# Fitting an antibody to a RelE/ParE family toxin

A tryptophan on a strand near the N terminus marked the site, beside helices that mixed greasy side chains with glutamates. The target was a type II toxin-antitoxin system RelE/ParE family toxin from Candidatus Aeolococcaceae, and the binder was an antibody Fv. All structures and binding effects described here were computed, not measured.

Target: MRLLWSERALVDLGRAAEWSISQAEAVVNAMTWMAETGFSLGRHVAGAEDLYWPAPPLGVFYRVESETMHVLRVIDVRRRREPW

Starting design: VH: QVQLVQSGAEVKKPGASVKVSCKASGYTLTNNGISWVRQAPGQGIEWMGWILTYNGKTNYAQKVQGRVTMTTDRSTSTAYMDLRSLRSDDTAVYYCARDFVLETSKRLYRFFGIVWGQGTTVTVSS VL: DVVMTQSPLSLPVTLGQPASISCRSSQSLLYSDGNNYLNWFQQRPGQSPRRLIYKASNRASGVPDRFSGSGSGTDFTLKISRVEAEDVGFYYCMQDLNDPLTFGGGTKVEIK

Modelled complex:
């Protein structure tokens, strides 16, 4: 399966790497493994084609279309708890 | 913690070949990229190429194109760099390093040198 | 290929004093995402290189805060605010915006 990263997901990944290169590596390794094996392990986001893979403290939003895995976002789940 | 352990030093004659190994310690070879670089005595660092472990795709530096082959063996978590038709100016320390080589719609994103091997000295002399 | 030019080639320093290393690229390393794709590596005697700085100004994990990177476009600087004995070795800039990856020629830092 081909693996493509959105420009936004790369920005997200770079922000994660600012505080932990090892957590950014863990995300890259997980998504690469899923693309290599064809096993998509993420859960469907309700009402959407998007999939979510938890990699605490990060989370990955992605989509699978026509034998291509598209990484859309890499979020820091700790930041989502703060209004600011 | 993943570490990269390289094969031992080699002494070769001009015209021979050398195959340097780079084994991931721990339980998996990286799922993305391995780059190879070299450093001649008293010189800077020269990038030689990368290999994507998940599909075997390679990209070689122009200076070594046609003389180098990079491969991986997932069953042993080992990457290899085979350099043929050796010359005295191939004398260097050869390093493997983990690399992000991430495809986007616009370009390849690179993040080189996440983890480095300890280096392999290759000496080419008559 | 992007040519990376470092200066100086040799930098003798006094312990506790600042040090500054310059790196120039033949092409802009500023990408449309707002990042400069310029890295600094340290190579201590007898060791493999390790990353100090990525994307021009970000310290890698475990790198002391006496190391800082700055610059944009084609001109970049690595600074050591107070040189310590363990800082002896070679320093390399490297660009990772364009293939092939290219390195500066290196700067030897030594205690005088």
């Amino acid at each position: 399966m081909r693996l493509l990263w959105s420009e936004r997901a790369l920005v997200d990944l770079g922000r994660a790497a600012e505080w932990s290169i090892s957590q950014a590596e863990a995300v890259v390794n997980a998504m690469t493994w899923m693309a290599e094996t064809g096993f998509s392990l993420g859960r469907h986001v309700a009402g959407a084609e998007d999939l979510y893979w938890p990699a605490p403290p990060l989370g990955v939003f992605y989509r699978v279309e026509s034998e291509t895995m598209h990484v859309l976002r890499v979020i820091d789940v700790r930041r989502r708890r703060e209004p600011w | 913690q993943v570490q990269l352990v390289q094969s031992g030093a080699e002494v070769k004659k001009p015209g021979a070949s050398v195959k340097v190994s780079c084994k991931a310690s721990g339980y998996t070879l990286t799922n993305n990229g391995i780059s190879w670089v070299r450093q001649a005595p008293g010189q800077g660092i020269e990038w030689m190429g990368w290999i994507l472990t998940y599909n075997g795709k390679t990209n070689y530096a122009q200076k070594v194109q046609g003389r180098v082959t990079m491969t991986t063996d997932r069953s042993t978590s080992t990457a290899y760099m085979d350099l043929r038709s050796l010359r005295s100016d191939d004398t260097a320390v050869y390093y493997c390093a983990r690399d992000f080589v991430l495809e986007t719609s616009k370009r390849l994103y690179r993040f080189f040198g996440i983890v480095w091997g300890q280096g392999t000295t290759v000496t080419v002399s008559s | 290929d992007v040519v990376m030019t470092q200066s100086p080639l040799s930098l003798p320093v006094t312990l506790g004093q600042p040090a500054s290393i310059s790196c120039r690229s033949s092409q802009s390393l500023l990408y449309s995402d707002g990042n400069n794709y310029l890295n600094w590596f340290q190579q201590r005697p007898g060791q493999s290189p390790r990353r100090l700085i990525y994307k021009a100004s970000n310290r890698a994990s475990g790198v002391p805060d006496r190391f800082s990177g700055s610059g944009s476009g084609t001109d970049f600087t690595l600074k050591i605010s107070r040189v310590e004995a363990e800082d002896v070795g070679f320093y390399y800039c490297m660009q990772d915006l364009n293939d092939p990856l290219t390195f500066g020629g290196g700067t030897k830092v030594e205690i005088k």

Numbering is sequential along each chain, with antibody residues marked VH or VL. Initially, CDR-H3 reached from the toxin's strand at Trp5 to its helical Glu25 and Val28, while CDR-H1 and CDR-H2 continued along that helix.

## Round 1

Phenylalanine went in place of VH Tyr54, which rested against toxin Thr32 and Glu36 from CDR-H2, and glutamate in place of VL Tyr31, which grazed toxin Glu7 from CDR-L1. The pair was predicted to destabilize the complex greatly. Phenylalanine kept the packing, but glutamate found no lasting partner, perhaps repelled by Glu7.

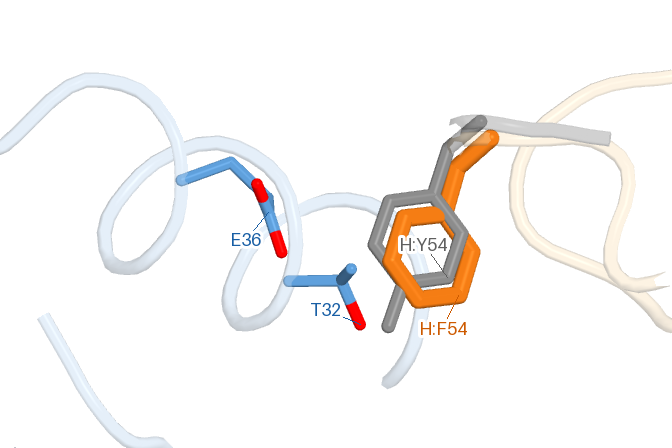
Phenylalanine (orange) in place of VH Tyr54 (gray), with toxin Thr32 and Glu36 (blue). Dashes in these pictures mark polar contacts in a single prediction; the text goes by what most predictions agree on, which may be fewer bonds.

## Round 2

CDR-H3 received valine in place of VH Thr104, which touched toxin Trp5 and Leu10, and glutamate in place of VH Ile114, which touched toxin Glu25. These mutations were predicted to be very harmful. The antibody docked differently, with valine against toxin Ala24, Glu25 and Val28 and glutamate near the like-charged Glu7. Repulsion from Glu25 may have disfavored the original arrangement.

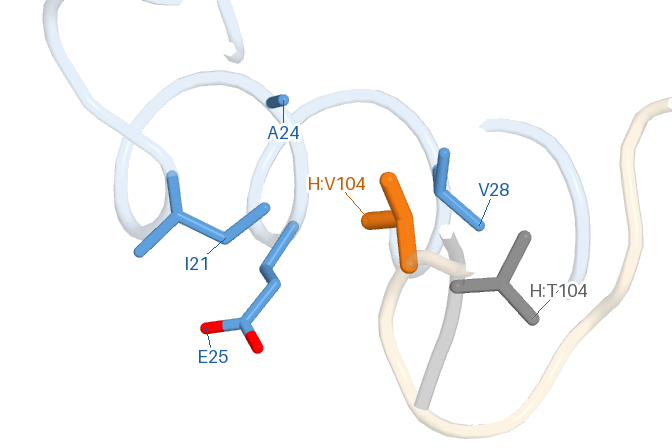
Valine in place of VH Thr104, with toxin Ile21, Ala24, Glu25 and Val28.

## Round 3

Isoleucine was tried in place of VH Tyr54, beside toxin Thr32 and Glu36, with tyrosine in place of VH Phe100, a CDR-H3 residue lying on toxin Glu25 and Val28. Predicted to boost binding, both were carried forward.

Isoleucine additionally reached toxin Trp33, and tyrosine hydrogen-bonded to Glu25. New hydrogen bonds also joined VH Asn55 to toxin Glu36 and VL Tyr31 to toxin Glu7, so the benefit may have been spread across the interface.

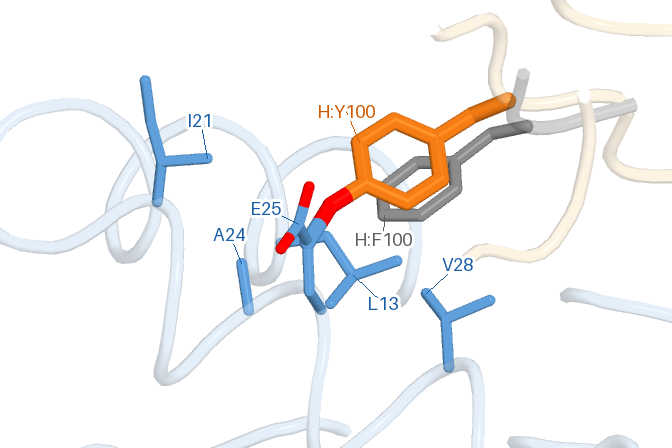
Tyrosine in place of VH Phe100, with toxin residues including Glu25 and Val28.

## Round 4

This round put isoleucine in place of VH Tyr109, which leaned on toxin Leu10 from CDR-H3, and glutamate in place of VH Ile114, now just brushing toxin Ile21. The combination was predicted to be severely damaging. No reliable docking emerged, so contacts could not explain it, although another acid plausibly suited this acidic surface poorly.

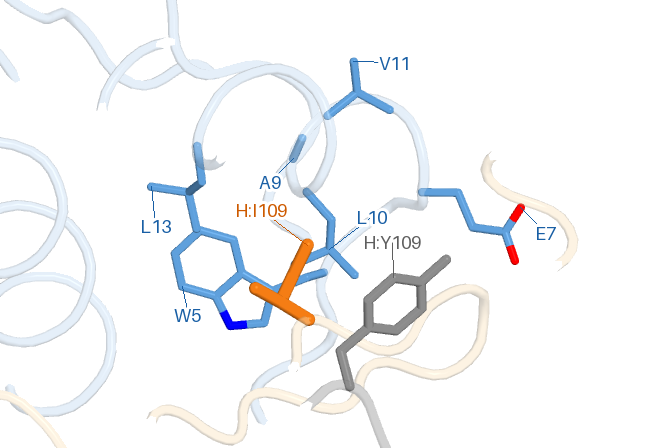
Isoleucine in place of VH Tyr109, with toxin residues including Glu7 and Leu10.

## Round 5

The same positions, by toxin Leu10 and Ile21, took arginine in place of VH Tyr109 and tyrosine in place of VH Ile114. This pair was predicted to stabilize the complex and joined the best design so far.

Arginine kept the Leu10 contact and formed a salt bridge with toxin Glu7, while tyrosine settled against Ile21. Arginine's long stem and charged tip probably suited a leucine beside an acid, though either mutation could have supplied the gain.

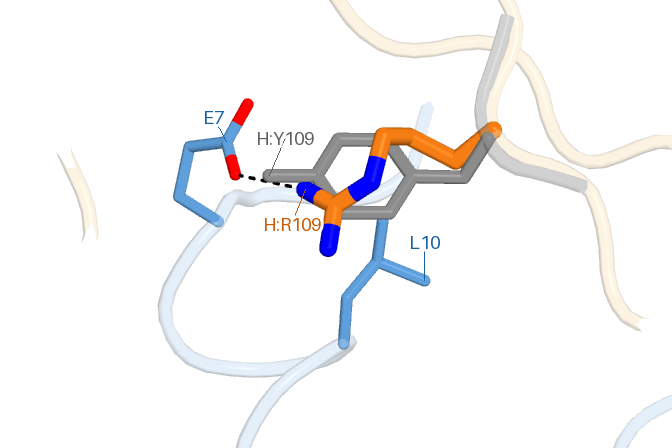
Arginine in place of VH Tyr109, with toxin Glu7 and Leu10.

## Round 6

Tyrosine went in place of VH Leu29, a CDR-H1 residue without a lasting toxin contact, and phenylalanine returned in place of VH Tyr100, which lay on toxin Glu25 and Val28. The mutations were predicted to be advantageous, and both were kept.

VH Tyr29 only grazed toxin Asn29, but phenylalanine nestled among Leu13, Ile21, Ala24, Glu25 and Val28. VH Tyr114 gained a hydrogen bond to Glu25. A plain ring seemingly suited this mostly nonpolar patch, suggesting that the hydroxyl added in round 3 was dispensable.

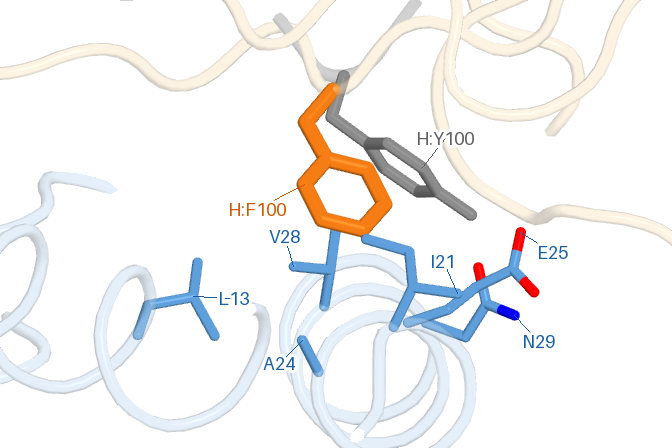
Phenylalanine in place of VH Tyr100, with toxin Leu13, Ile21, Ala24, Glu25 and Val28.

## Round 7

Lysine in place of VH Asn55 in CDR-H2 and arginine in place of VL Tyr31 replaced the hydrogen-bond partners of toxin Glu36 and Glu7, respectively. Together they were predicted to diminish binding. Lysine made a salt bridge with Glu36, but arginine held no contact and VH Tyr114 let go of toxin Glu25. Those losses apparently outweighed the new charge pair.

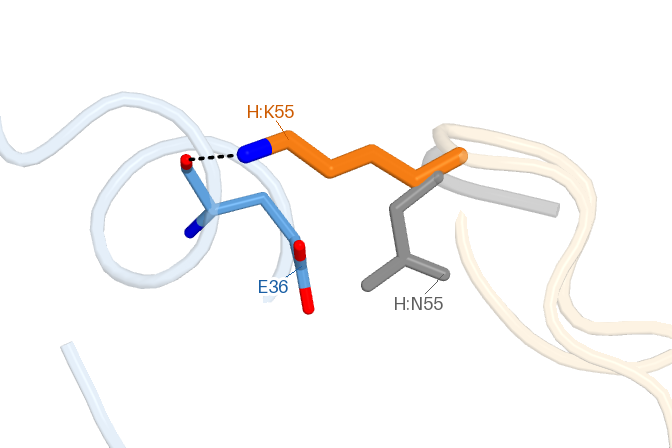
Lysine in place of VH Asn55, with toxin Glu36.

## Round 8

Isoleucine went in place of VH Thr30, which hydrogen-bonded to toxin Asn29, and lysine in place of VH Glu103. That CDR-H3 glutamate had paired with toxin Arg2, touched Leu4 and bonded backbone to backbone with Trp5. The change was predicted to be highly damaging.

The antibody shifted, isoleucine had no steady partner, and lysine merely skimmed toxin Leu10. Reversing the charge opposite Arg2 probably helped release the strand.

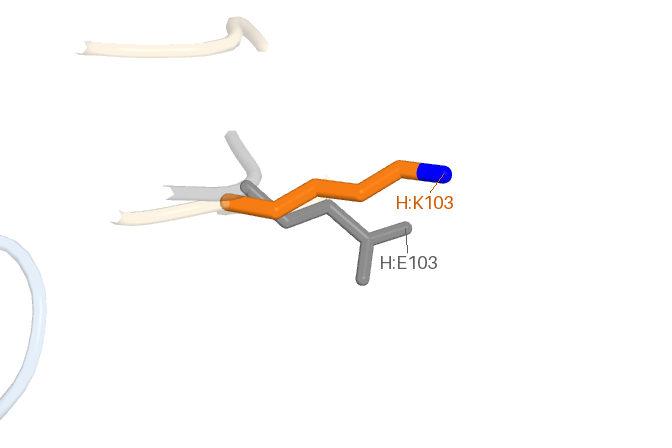
Lysine in place of VH Glu103.

## Round 9

CDR-H3 took tryptophan in place of VH Leu102, which touched toxin Trp5 and Leu10, and asparagine in place of VH Tyr114, which engaged toxin Ile21 and Glu25. They were predicted to diminish binding sharply, and the antibody could not be placed with confidence. Crowding by tryptophan and loss of the tyrosine ring were possible causes.

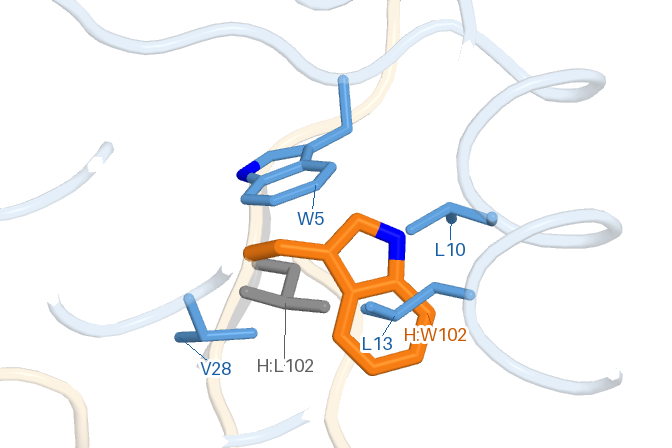
Tryptophan in place of VH Leu102, with toxin Trp5, Leu10, Leu13 and Val28.

## Round 10

Lysine appeared both in place of VH Tyr27, which brushed toxin Ser22 from CDR-H1, and in place of VH Arg98, the CDR-H3 salt-bridge partner of toxin Glu25. The pair was predicted to be harmful. The bridge survived, but VH Asn31 and Asn32 lost hydrogen bonds to toxin Asn29 and Thr32, suggesting that one or both mutations unsettled CDR-H1.

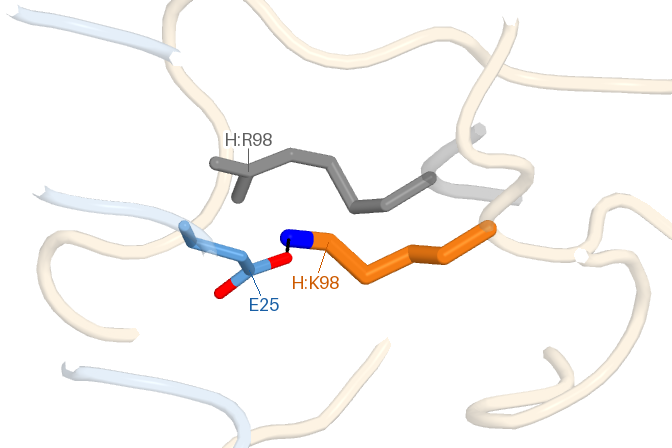
Lysine in place of VH Arg98, with toxin Glu25.

## Round 11

Phenylalanine in place of VH Thr104 and leucine in place of VH Phe111 altered the CDR-H3 contacts with toxin Leu10 and Ile21, respectively. This was predicted to destabilize the complex severely. No trustworthy arrangement remained to show why, though a large ring may not have fitted threonine's space.

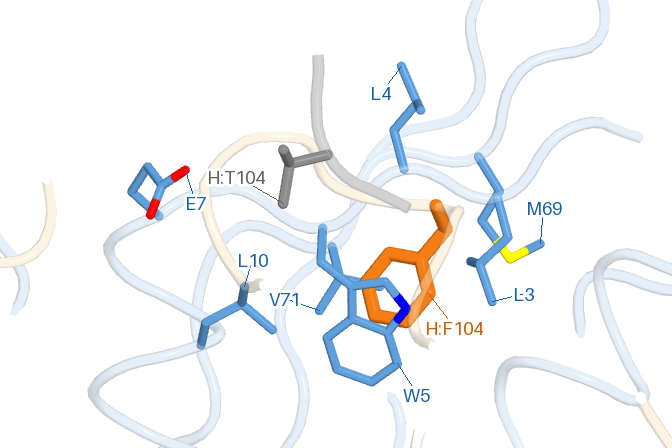
Phenylalanine in place of VH Thr104, with toxin residues including Trp5 and Leu10.

## Round 12

Next came threonine in place of VH Ile54, which lay against toxin Thr32 and Glu36, and valine in place of VH Phe111, against toxin Ile21. The smaller side chains were predicted to be very harmful. Both made only glancing contacts, and CDR-H1 lost hydrogen bonds to toxin Asn29. Reduced nonpolar bulk likely loosened the fit.

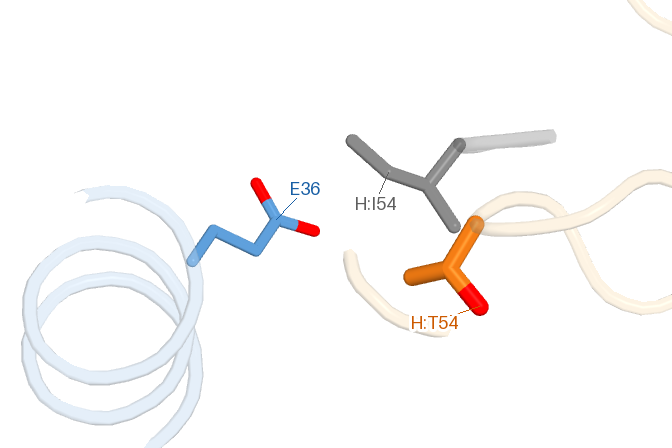
Threonine in place of VH Ile54, with toxin Glu36.

## Round 13

Asparagine went in place of VL Tyr31, which lay against and hydrogen-bonded to toxin Glu7, and threonine in place of VL Ser61, which grazed toxin Glu18 from CDR-L2. The pair was predicted to be tolerated, with essentially no change, and was not kept.

Asparagine preserved the Glu7 bond, and threonine hydrogen-bonded with Glu18. A neutral donor seemed sufficient at VL position 31, where both charged replacements had lost contact.

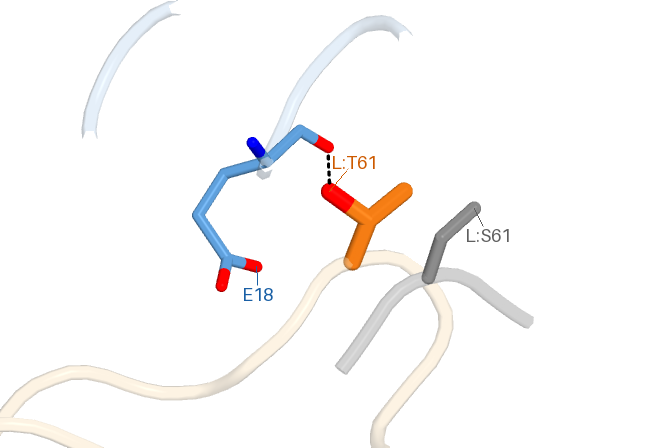
Threonine in place of VL Ser61, with toxin Glu18.

## Round 14

Glutamine in place of VH Asn55 lengthened the partner of toxin Glu36, while aspartate in place of VH Arg98 reversed the charge facing toxin Glu25. These mutations were predicted to diminish binding greatly. The antibody shifted, losing that hydrogen bond and salt bridge along with VH Asn31's hold on toxin Asn29. Repulsion between aspartate and Glu25 probably contributed.

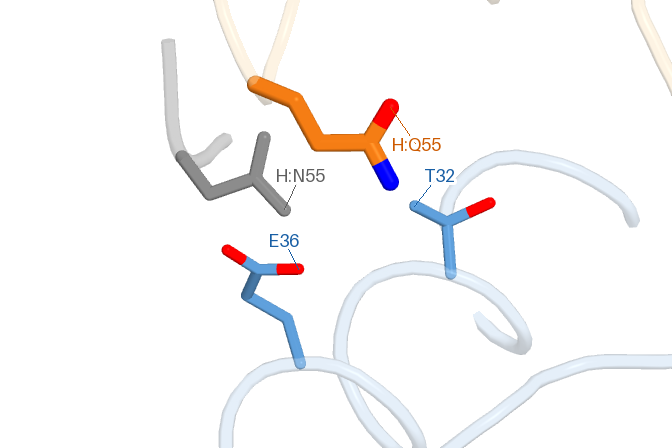
Glutamine in place of VH Asn55, with toxin Thr32 and Glu36.

## Round 15

CDR-H2 received threonine in place of VH Ile54 and arginine in place of VH Asn55, which together had covered toxin Thr32 and Glu36. The result was predicted to be damaging. Threonine hydrogen-bonded to Glu36, but arginine scarcely reached Met1 and Glu36, and CDR-H1 lost contacts with Asn29 and Thr32. As in round 7, positive charge seemed a poor substitute for asparagine's fit.

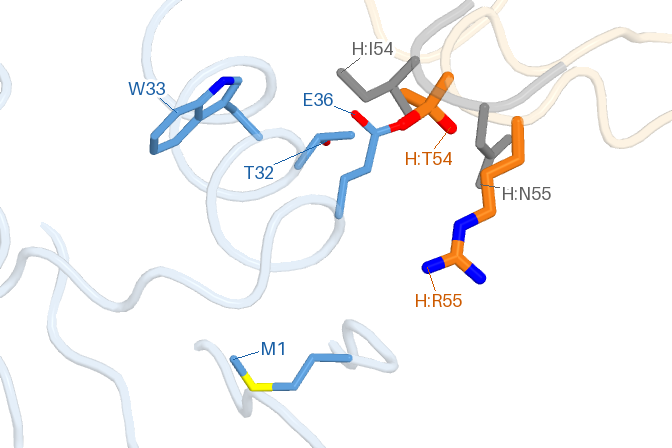
Threonine and arginine in place of VH Ile54 and Asn55, with toxin Met1, Thr32, Trp33 and Glu36.

## Round 16

Leucine went in place of VH Asn32, which touched toxin Val28 and hydrogen-bonded to Thr32, and asparagine in place of framework VL Tyr54, which hydrogen-bonded to toxin Glu18. They were predicted to destabilize the complex.

Leucine lost contact, asparagine touched Glu18 without bonding, and VH Asn55 and Tyr114 also lost hydrogen bonds. Extra packing by VH Arg98 and Phe111 apparently could not compensate.

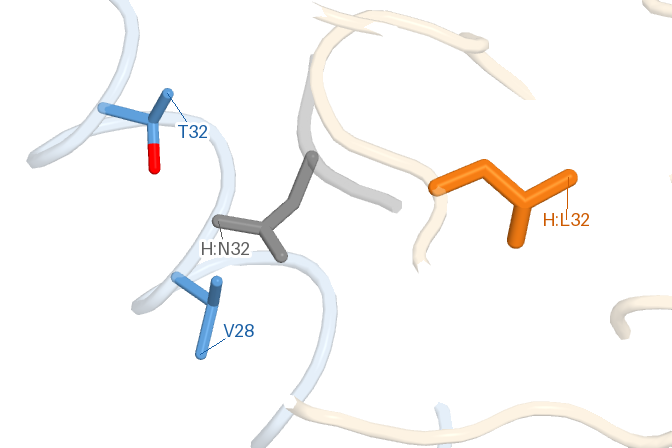
Leucine in place of VH Asn32, with toxin Val28 and Thr32.

## What this target wants from a binder

The best design overall came from round 6 and was predicted to bind far better than the start. It carried VH Tyr29, Ile54, Arg109 and Tyr114, with VH Phe100 restored.

Final design: VH: QVQLVQSGAEVKKPGASVKVSCKASGYTYTNNGISWVRQAPGQGIEWMGWILTINGKTNYAQKVQGRVTMTTDRSTSTAYMDLRSLRSDDTAVYYCARDFVLETSKRLRRFFGYVWGQGTTVTVSS VL: DVVMTQSPLSLPVTLGQPASISCRSSQSLLYSDGNNYLNWFQQRPGQSPRRLIYKASNRASGVPDRFSGSGSGTDFTLKISRVEAEDVGFYYCMQDLNDPLTFGGGTKVEIK

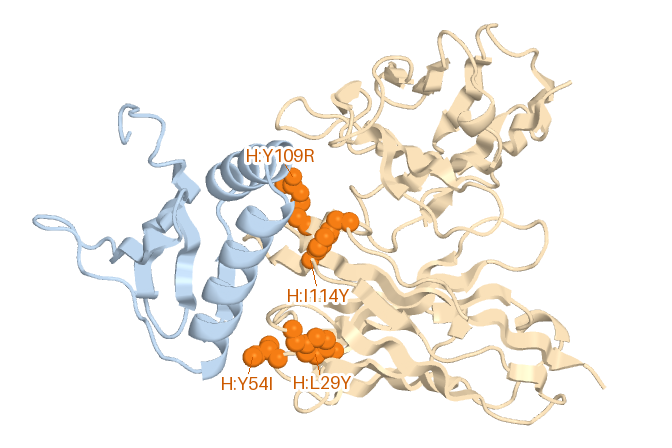
The final complex, with the toxin pale blue, the antibody pale orange and side chains differing from the start as orange spheres.

Because mutations came in pairs, individual preferences remained inferences. The predictions favored a nonpolar CDR-H3 core, with rings at VH Phe100, Phe111 and Tyr114 around toxin Ile21 and modestly sized VH Leu102 and Thr104 by toxin Leu10. Around it they favored matched charges: VH Arg98, Glu103 and Arg109 opposite toxin Glu25, Arg2 and Glu7, respectively.

At the rim, they favored nonpolar VH Ile54 against toxin Thr32, and neutral hydrogen-bonding side chains at VH positions 30 to 32 and 55 and VL positions 31 and 54. They disfavored designs that reversed a paired charge, put an acid at VH 114, forced large rings into VH 102 or 104, or shrank VH 111. Acidic as the site was, they also favored keeping the rim's neutral hydrogen bonds over trading them for positive charge.